Scientist: Which surface does this minibinder cover on its target, an archaeal bis(5'-nucleosyl)-tetraphosphatase [asymmetrical]?

The target sequence is MGREISAAAVVYYEKQFLLLKYELGHWEFVKGHVEEGESPKDTVMRELREETGITEAKLMDGFKETYDYFFKKEGETIYKKVYCFLIRSETEKVELSFEHVDYRWLPFEKAIEKATYKNAKTILRKAKKFLELKTK

The 79-residue starting binder is EHHNATVQIIPDAKPGIPEHTEALLIVRVGGEVILELDFIYPSNEELLEVIRDVLRFKGVSEKFIEQLQRLAREDLASQ

The two are predicted to dock like this:
Amino acid sequence: MGREISAAAVVYYEKQFLLLKYELGHWEFVKGHVEEGESPKDTVMRELREETGITEAKLMDGFKETYDYFFKKEGETIYKKVYCFLIRSETEKVELSFEHVDYRWLPFEKAIEKATYKNAKTILRKAKKFLELKTK
Amino acid sequence: EHHNATVQIIPDAKPGIPEHTEALLIVRVGGEVILELDFIYPSNEELLEVIRDVLRFKGVSEKFIEQLQRLAREDLASQ
Repeated sequence: MGREISAAAVVYYEKQFLLLKYELGHWEFVKGHVEEGESPKDTVMRELREETGITEAKLMDGFKETYDYFFKKEGETIYKKVYCFLIRSETEKVELSFEHVDYRWLPFEKAIEKATYKNAKTILRKAKKFLELKTK
Repeated sequence: EHHNATVQIIPDAKPGIPEHTEALLIVRVGGEVILELDFIYPSNEELLEVIRDVLRFKGVSEKFIEQLQRLAREDLASQ
């Protein structure tokens, strides 16, 4: 059984959350594999830059969430673990890489509706709650 | 060797991209949840294969794996 470890960015700008549309048609966070010698934190910042061109962004301390699942890839069962980070962007400008076909900045309720997977919806709810606590 | 084992599979189909169907697998023995797993699968047969692989990896006996696969197949068929 194989293992994959990824890092995902919950990116927000002025109360809107970023979702990317992947070629297969699903809407998901900025997400990529953790490479050898990288921390998940390093991975997420690299993937954000590579997938969206965003470099003016701050990783929010105190938000640390994970999820996992199993899937089949090329005849092999894979265990996937995803480390999720909350990132405040200083810009709404997105320059997509060739791997993505669209993007949207969405307020929370619309982001929940747009996200394809339940794990992403769960992470969005946790991010929203985290942000509400920070403004109190 | 668990005579009171049950399997429940809860699918979450994705309109327009059925090959990205999520599934939650719950295994109970004596009513107690002993295993809860998330999957992404394109078909019921692939899901059953993934379930077997995960159970083997966790060290579950082949006899119990066969029982759980039969129960999973029956649960999927009842939907």

Colleague: It covers the target strand carrying Y69, F70 and K72, and nearby patches around L24 and Y117. The binder's third strand pairs with that strand, its first helix lies alongside, and a loop reaches the patches. All structures and binding effects here come from computation, not measurement. Each design mutates the best binder so far, called the template.

Scientist: What happens with E to D at position 49, V to N at position 50 and V to R at position 54?

Colleague: Together they are expected to hurt badly. In the template's helix, E49 forms a salt bridge with target K72, V50 rests against that lysine, and V54 touches target F70. The variant has no reliable pose. Replacing two valines with polar side chains may spoil the packing, but no single mutation can be blamed.

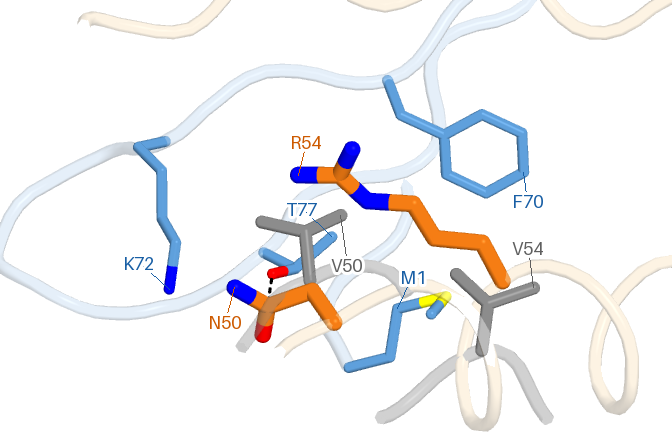
V to N at position 50 and V to R at position 54 near target F70 and K72, with old side chains gray, new ones orange and target residues blue. Throughout, dashed lines are the polar contacts of just the one model drawn; the text counts only contacts that most of the models share.

Scientist: And I to S at position 17, H to F at position 20 and I to N at position 40?

Colleague: This design is predicted to destabilize the complex greatly. The binder's I17 normally covers target L24, G25 and H26, its H20 hydrogen-bonds to target Y117, and its I40 meets target Y69. The new contacts are uncertain, though losing two hydrophobic isoleucines and a hydrogen-bonding ring could loosen both loop and strand.

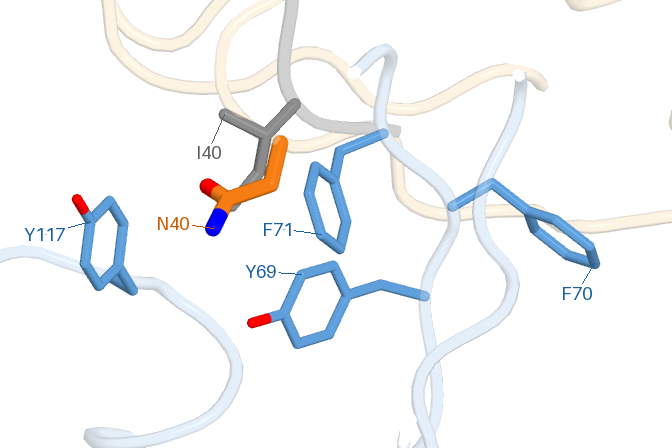
I to N at position 40, beside target Y69 and F70.

Scientist: What about I to Q at position 17, E to A at position 22 and I to M at position 40?

Colleague: Predicted stability is about the same, so the template stays. Binder Q17 only grazes the target, A22 loses glutamate's hydrogen bond to the target K118 backbone, and K14 loses its bond to target T116. Meanwhile, binder M40 and D12 gain contact with target Y117, and D12 bonds to the K118 backbone. These gains may offset the losses.

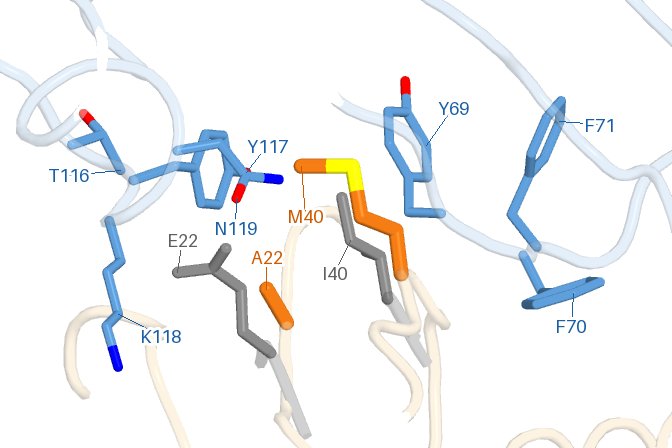
I to M at position 40 and E to A at position 22, near target Y69, Y117 and K118.

Scientist: Suppose we take K to R at position 14, H to N at position 20 and D to L at position 38?

Colleague: That is expected to hurt. In the template, loop residues K14 and H20 touch target Y117, while strand residue D38 forms a salt bridge with target K118. Leucine cannot supply that charge, but without a dependable model of the new complex, the cause remains open.

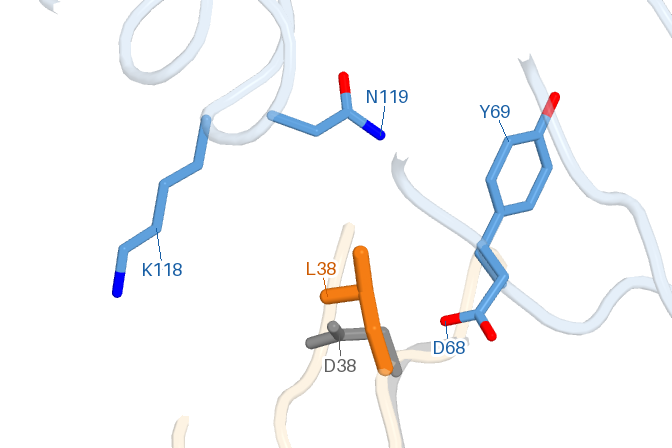
D to L at position 38, near target Y69 and K118.

Scientist: How does E to I at position 19 fare alone?

Colleague: It is expected to make little difference and is not kept. Either side chain at this loop position just brushes target L24, so the added hydrophobic surface probably has little to bury against. Binder H20 loses its contact with L24 at no evident cost.

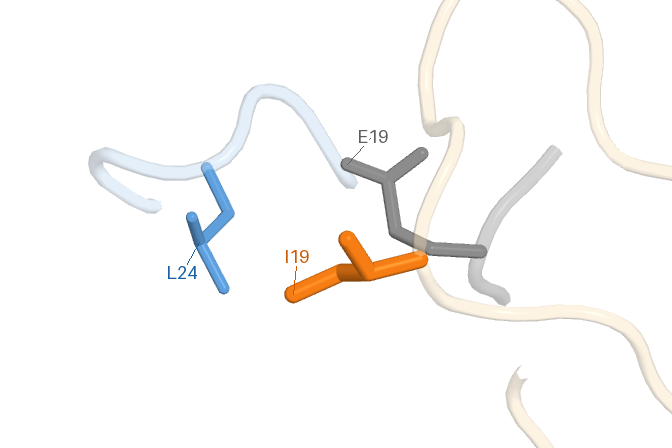
E to I at position 19, beside target L24.

Scientist: What of L to V at position 37, F to R at position 39 and D to T at position 53?

Colleague: They are predicted to destabilize the complex severely, and no trustworthy pose emerges. On the template's third strand, L37 skims target F70 and F39 sits against it. Its helix residue D53 pairs with target K72 and hydrogen-bonds to T77. Putting a charge in place of an aromatic ring beside F70 may be costly, though that mutation is not isolated.

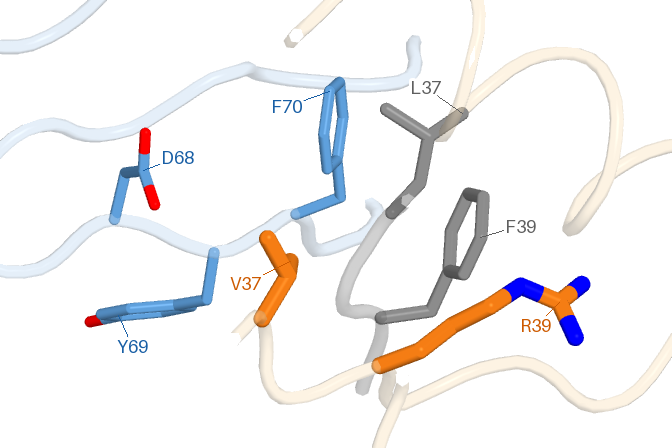
F to R at position 39 and L to V at position 37, near target Y69 and F70.

Scientist: And V to A at position 54?

Colleague: This mutation is predicted to stabilize the complex greatly, and it enters the template. Alanine still touches target F70, while binder F57, a helical turn away, gains contacts with target R3, F70 and Y79. The smaller side chain probably lets the helix settle so that the ring can reach them. Binder D53 loses its salt bridge to target K72, apparently an affordable trade.

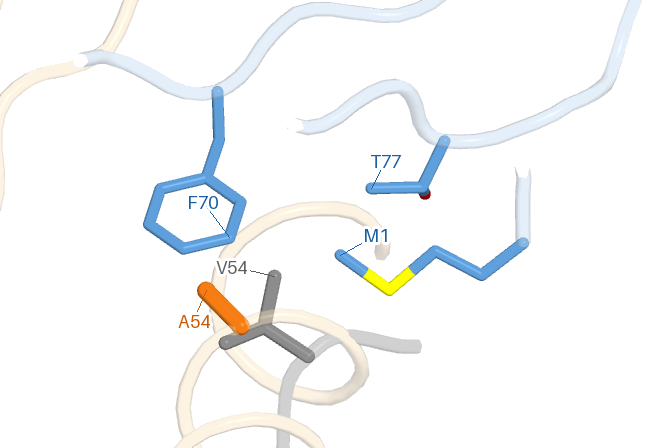
V to A at position 54, near target M1, F70 and T77.

Scientist: What does V to L at position 50 do?

Colleague: It is expected neither to help nor to hurt, so valine stays. From the helix, valine already touches target F70, F71 and K72. Leucine keeps those contacts and adds T77, suggesting room for a larger side chain but little reward for filling it.

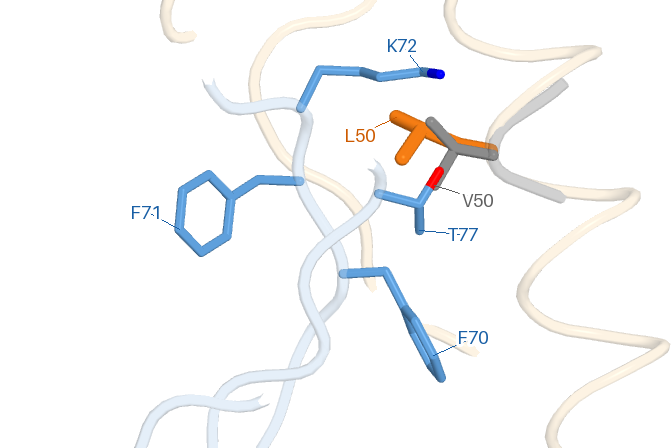
V to L at position 50, beside target F70, F71, K72 and T77.

Scientist: How about I to E at position 17, L to Y at position 37 and I to L at position 40?

Colleague: The combination is expected to hurt. Binder I17 touches target L24 and H26, whereas glutamate finds no lasting partner. That loss may outweigh the new contacts, which include binder Y37 against target F70 and binder L40 against target F71.

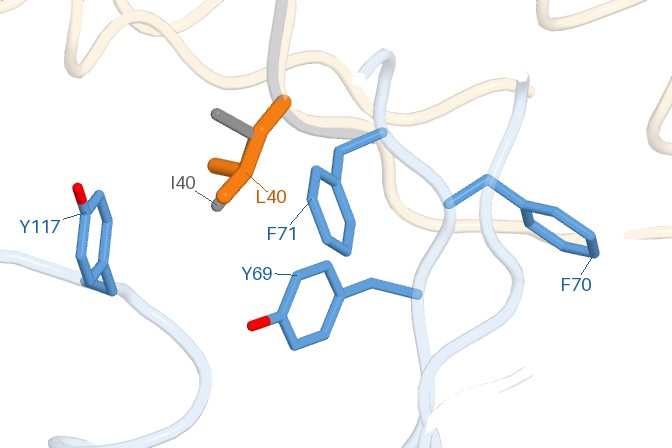
I to L at position 40, near target Y69, F71 and Y117.

Scientist: And K to P at position 14, L to F at position 25 and E to D at position 46?

Colleague: These are predicted to destabilize the complex. Proline still meets target T116 but gives up lysine's hydrogen bond to that backbone and its contact with Y117. Binder position 25 makes no steady target contact either way, and D46 gains a salt bridge with target K72. Proline might restrict the loop, or phenylalanine might strain the binder's fold; the contacts cannot decide.

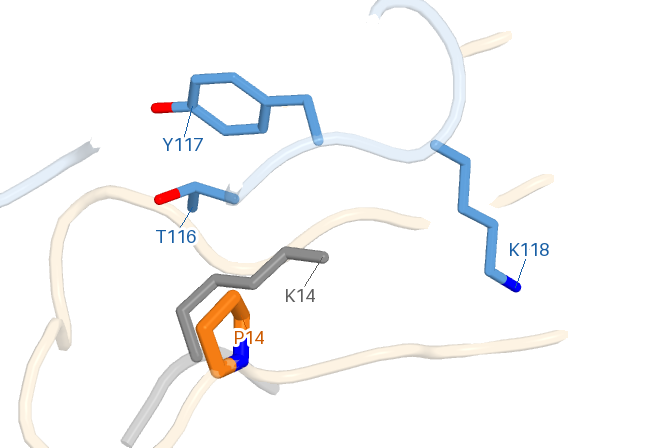
K to P at position 14, near target T116 and Y117.

Scientist: What follows from A to D at position 54?

Colleague: Aspartate is expected to hurt greatly. The template's alanine lies against target F70, and the variant cannot be placed with confidence. A likely reason is that a carboxylate would have to shed water beside a nonpolar ring that offers nothing in return.

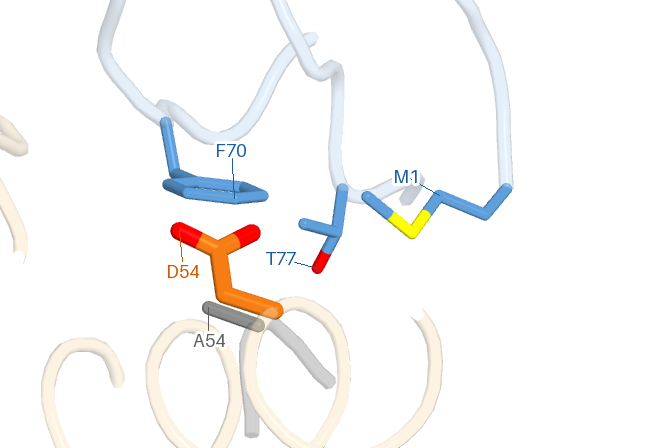
A to D at position 54, overlaid on the template's pose near target M1, F70 and T77.

Scientist: Consider D to T at position 38, I to L at position 40 and V to E at position 50.

Colleague: The complex is predicted to be about as stable, and the template stands. Position 38 loses its salt bridge to target K118, position 40 loses target Y117, and position 50 trades target F70 for T77. Both strand positions keep their backbone hydrogen bonds to F70 and their packing against Y69, which may matter more than the salt bridge.

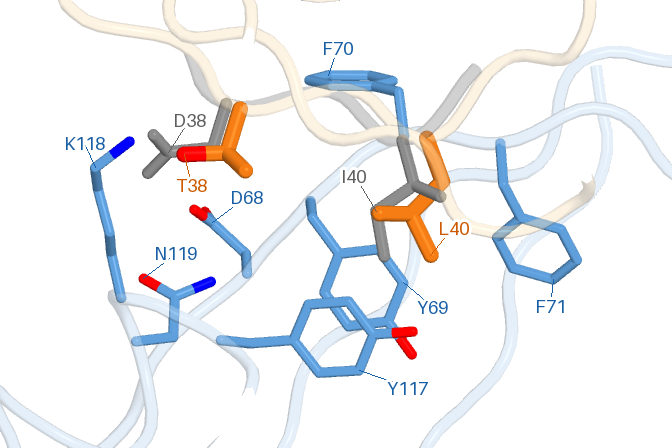
I to L at position 40 and D to T at position 38, near target Y69, F70 and K118.

Scientist: What about D to Q at position 53, F to W at position 57 and K to M at position 58?

Colleague: This set of helix mutations is predicted to destabilize the complex. Glutamine touches target T77 without aspartate's hydrogen bond. Tryptophan keeps target M1, F70 and Y79 but loses R3, and methionine drops lysine's faint contact with F70. Several small losses may add up.

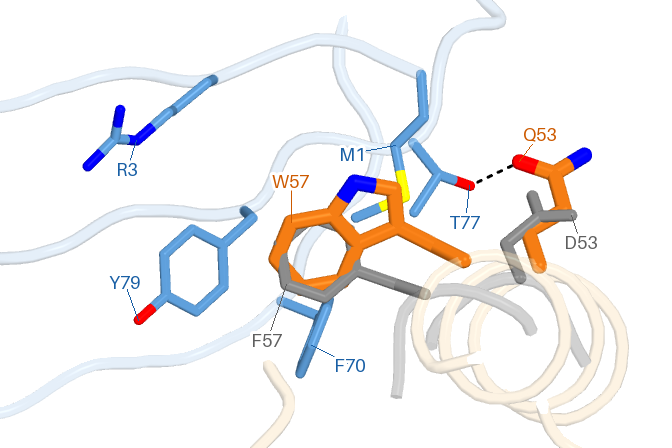
F to W at position 57 and D to Q at position 53, near target R3, F70, T77 and Y79.

Scientist: And E to M at position 22, I to Y at position 40 and E to L at position 46?

Colleague: They are expected to hurt. Methionine gains target Y69 but loses the hydrogen bond to the target K118 backbone. Tyrosine preserves the strand pairing yet leaves target Y69 and Y117 for F71, perhaps because its ring fits poorly where isoleucine sits. Position 46 stays at the fringe of target K72.

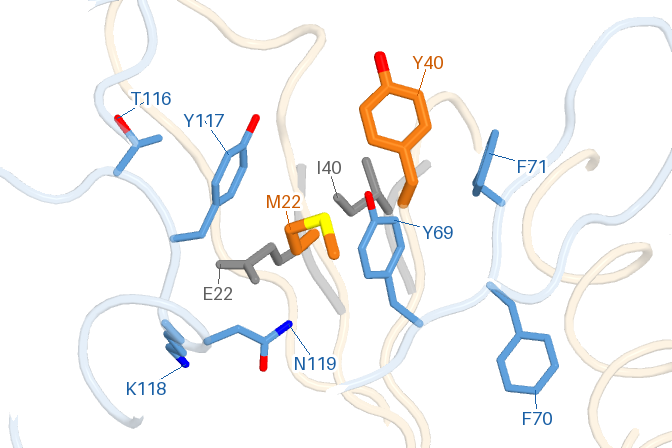
I to Y at position 40 and E to M at position 22, near target Y69, F71, Y117 and K118.

Scientist: How do K to L at position 14, H to Y at position 20 and P to R at position 42 fare?

Colleague: They are expected to help greatly, and all three join the template. Leucine keeps lysine's contacts with target T116 and Y117, without the hydrogen bond. Binder Y20 gives up target Y117 and only grazes L24, while binder R42 just reaches target K72. The binder's unchanged I17 now extends to T116 and Y117. The loop may repack around its hydrophobic residues, but the credit cannot be divided among the mutations.

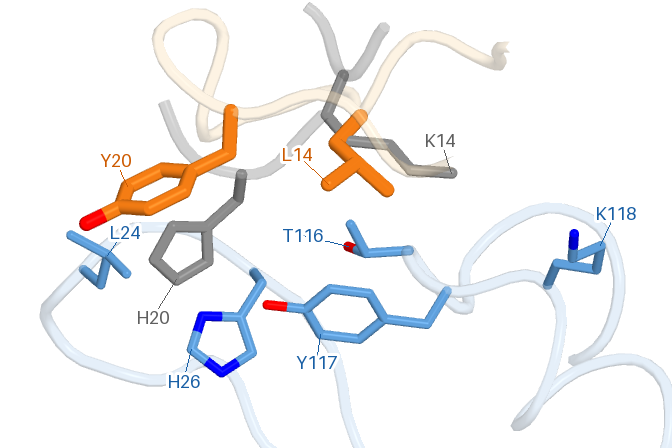
K to L at position 14 and H to Y at position 20, near target L24, T116 and Y117.

Scientist: What happens with I to Y at position 17?

Colleague: It is predicted to destabilize the complex sharply. Isoleucine spans target L24, G25, H26, T116 and Y117, whereas tyrosine loses L24 and Y117. A compact, branched side chain seems to fit between these target loops better than a long, flat ring.

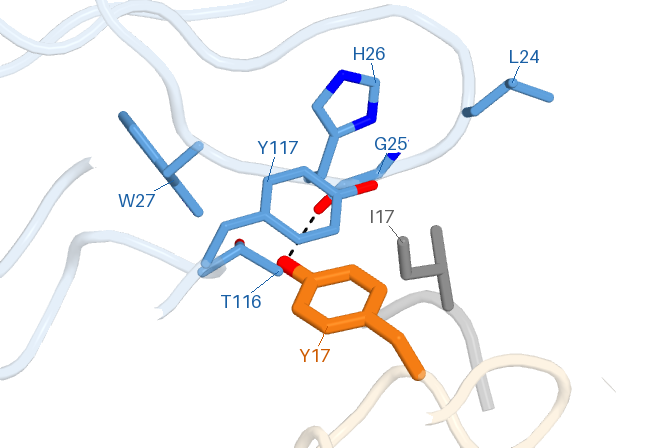
I to Y at position 17, near target L24, H26, T116 and Y117.

Scientist: Which design comes out best overall?

Colleague: The one combining V to A at position 54, K to L at position 14, H to Y at position 20 and P to R at position 42. Its interface is modelled confidently, and it is predicted to bind far better than the start.

Its sequence is EHHNATVQIIPDALPGIPEYTEALLIVRVGGEVILELDFIYRSNEELLEVIRDALRFKGVSEKFIEQLQRLAREDLASQ

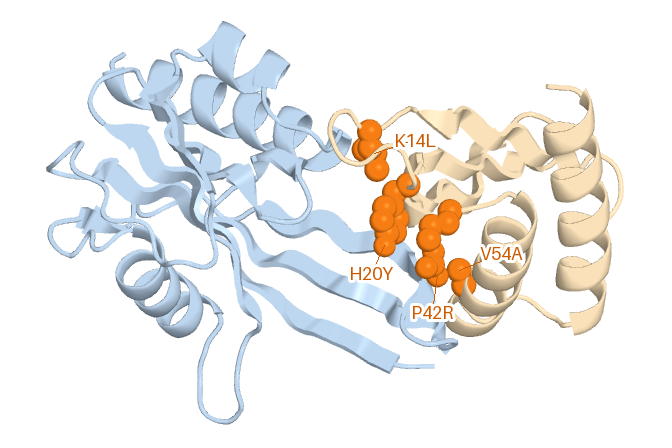
The whole final complex, with the target pale blue, the binder pale orange and side chains that differ from the start as orange spheres.

Scientist: So what does this target want from a binder?

Colleague: The predictions favor a strand paired with target F70 through the backbones of binder positions 38 and 40, with nonpolar packing around it. Binder F39 lies against F70, and I40 against target Y69 and Y117; leucine or methionine at 40 is tolerated in some combinations. On the helix, they favor a small nonpolar residue at 54, valine or leucine at 50, and F57 reaching target R3, F70 and Y79. In the loop, they favor aliphatic L14 and I17 against target T116 and Y117, in the company of binder Y20 and R42.

Binder E22, D38, E49 and D53 supply polar contacts, although some of these can be traded away. The clearest things to avoid are aspartate at 54 and tyrosine at 17 in the repacked loop. The combined mutations also caution against replacing several hydrophobic interface residues with polar ones at once.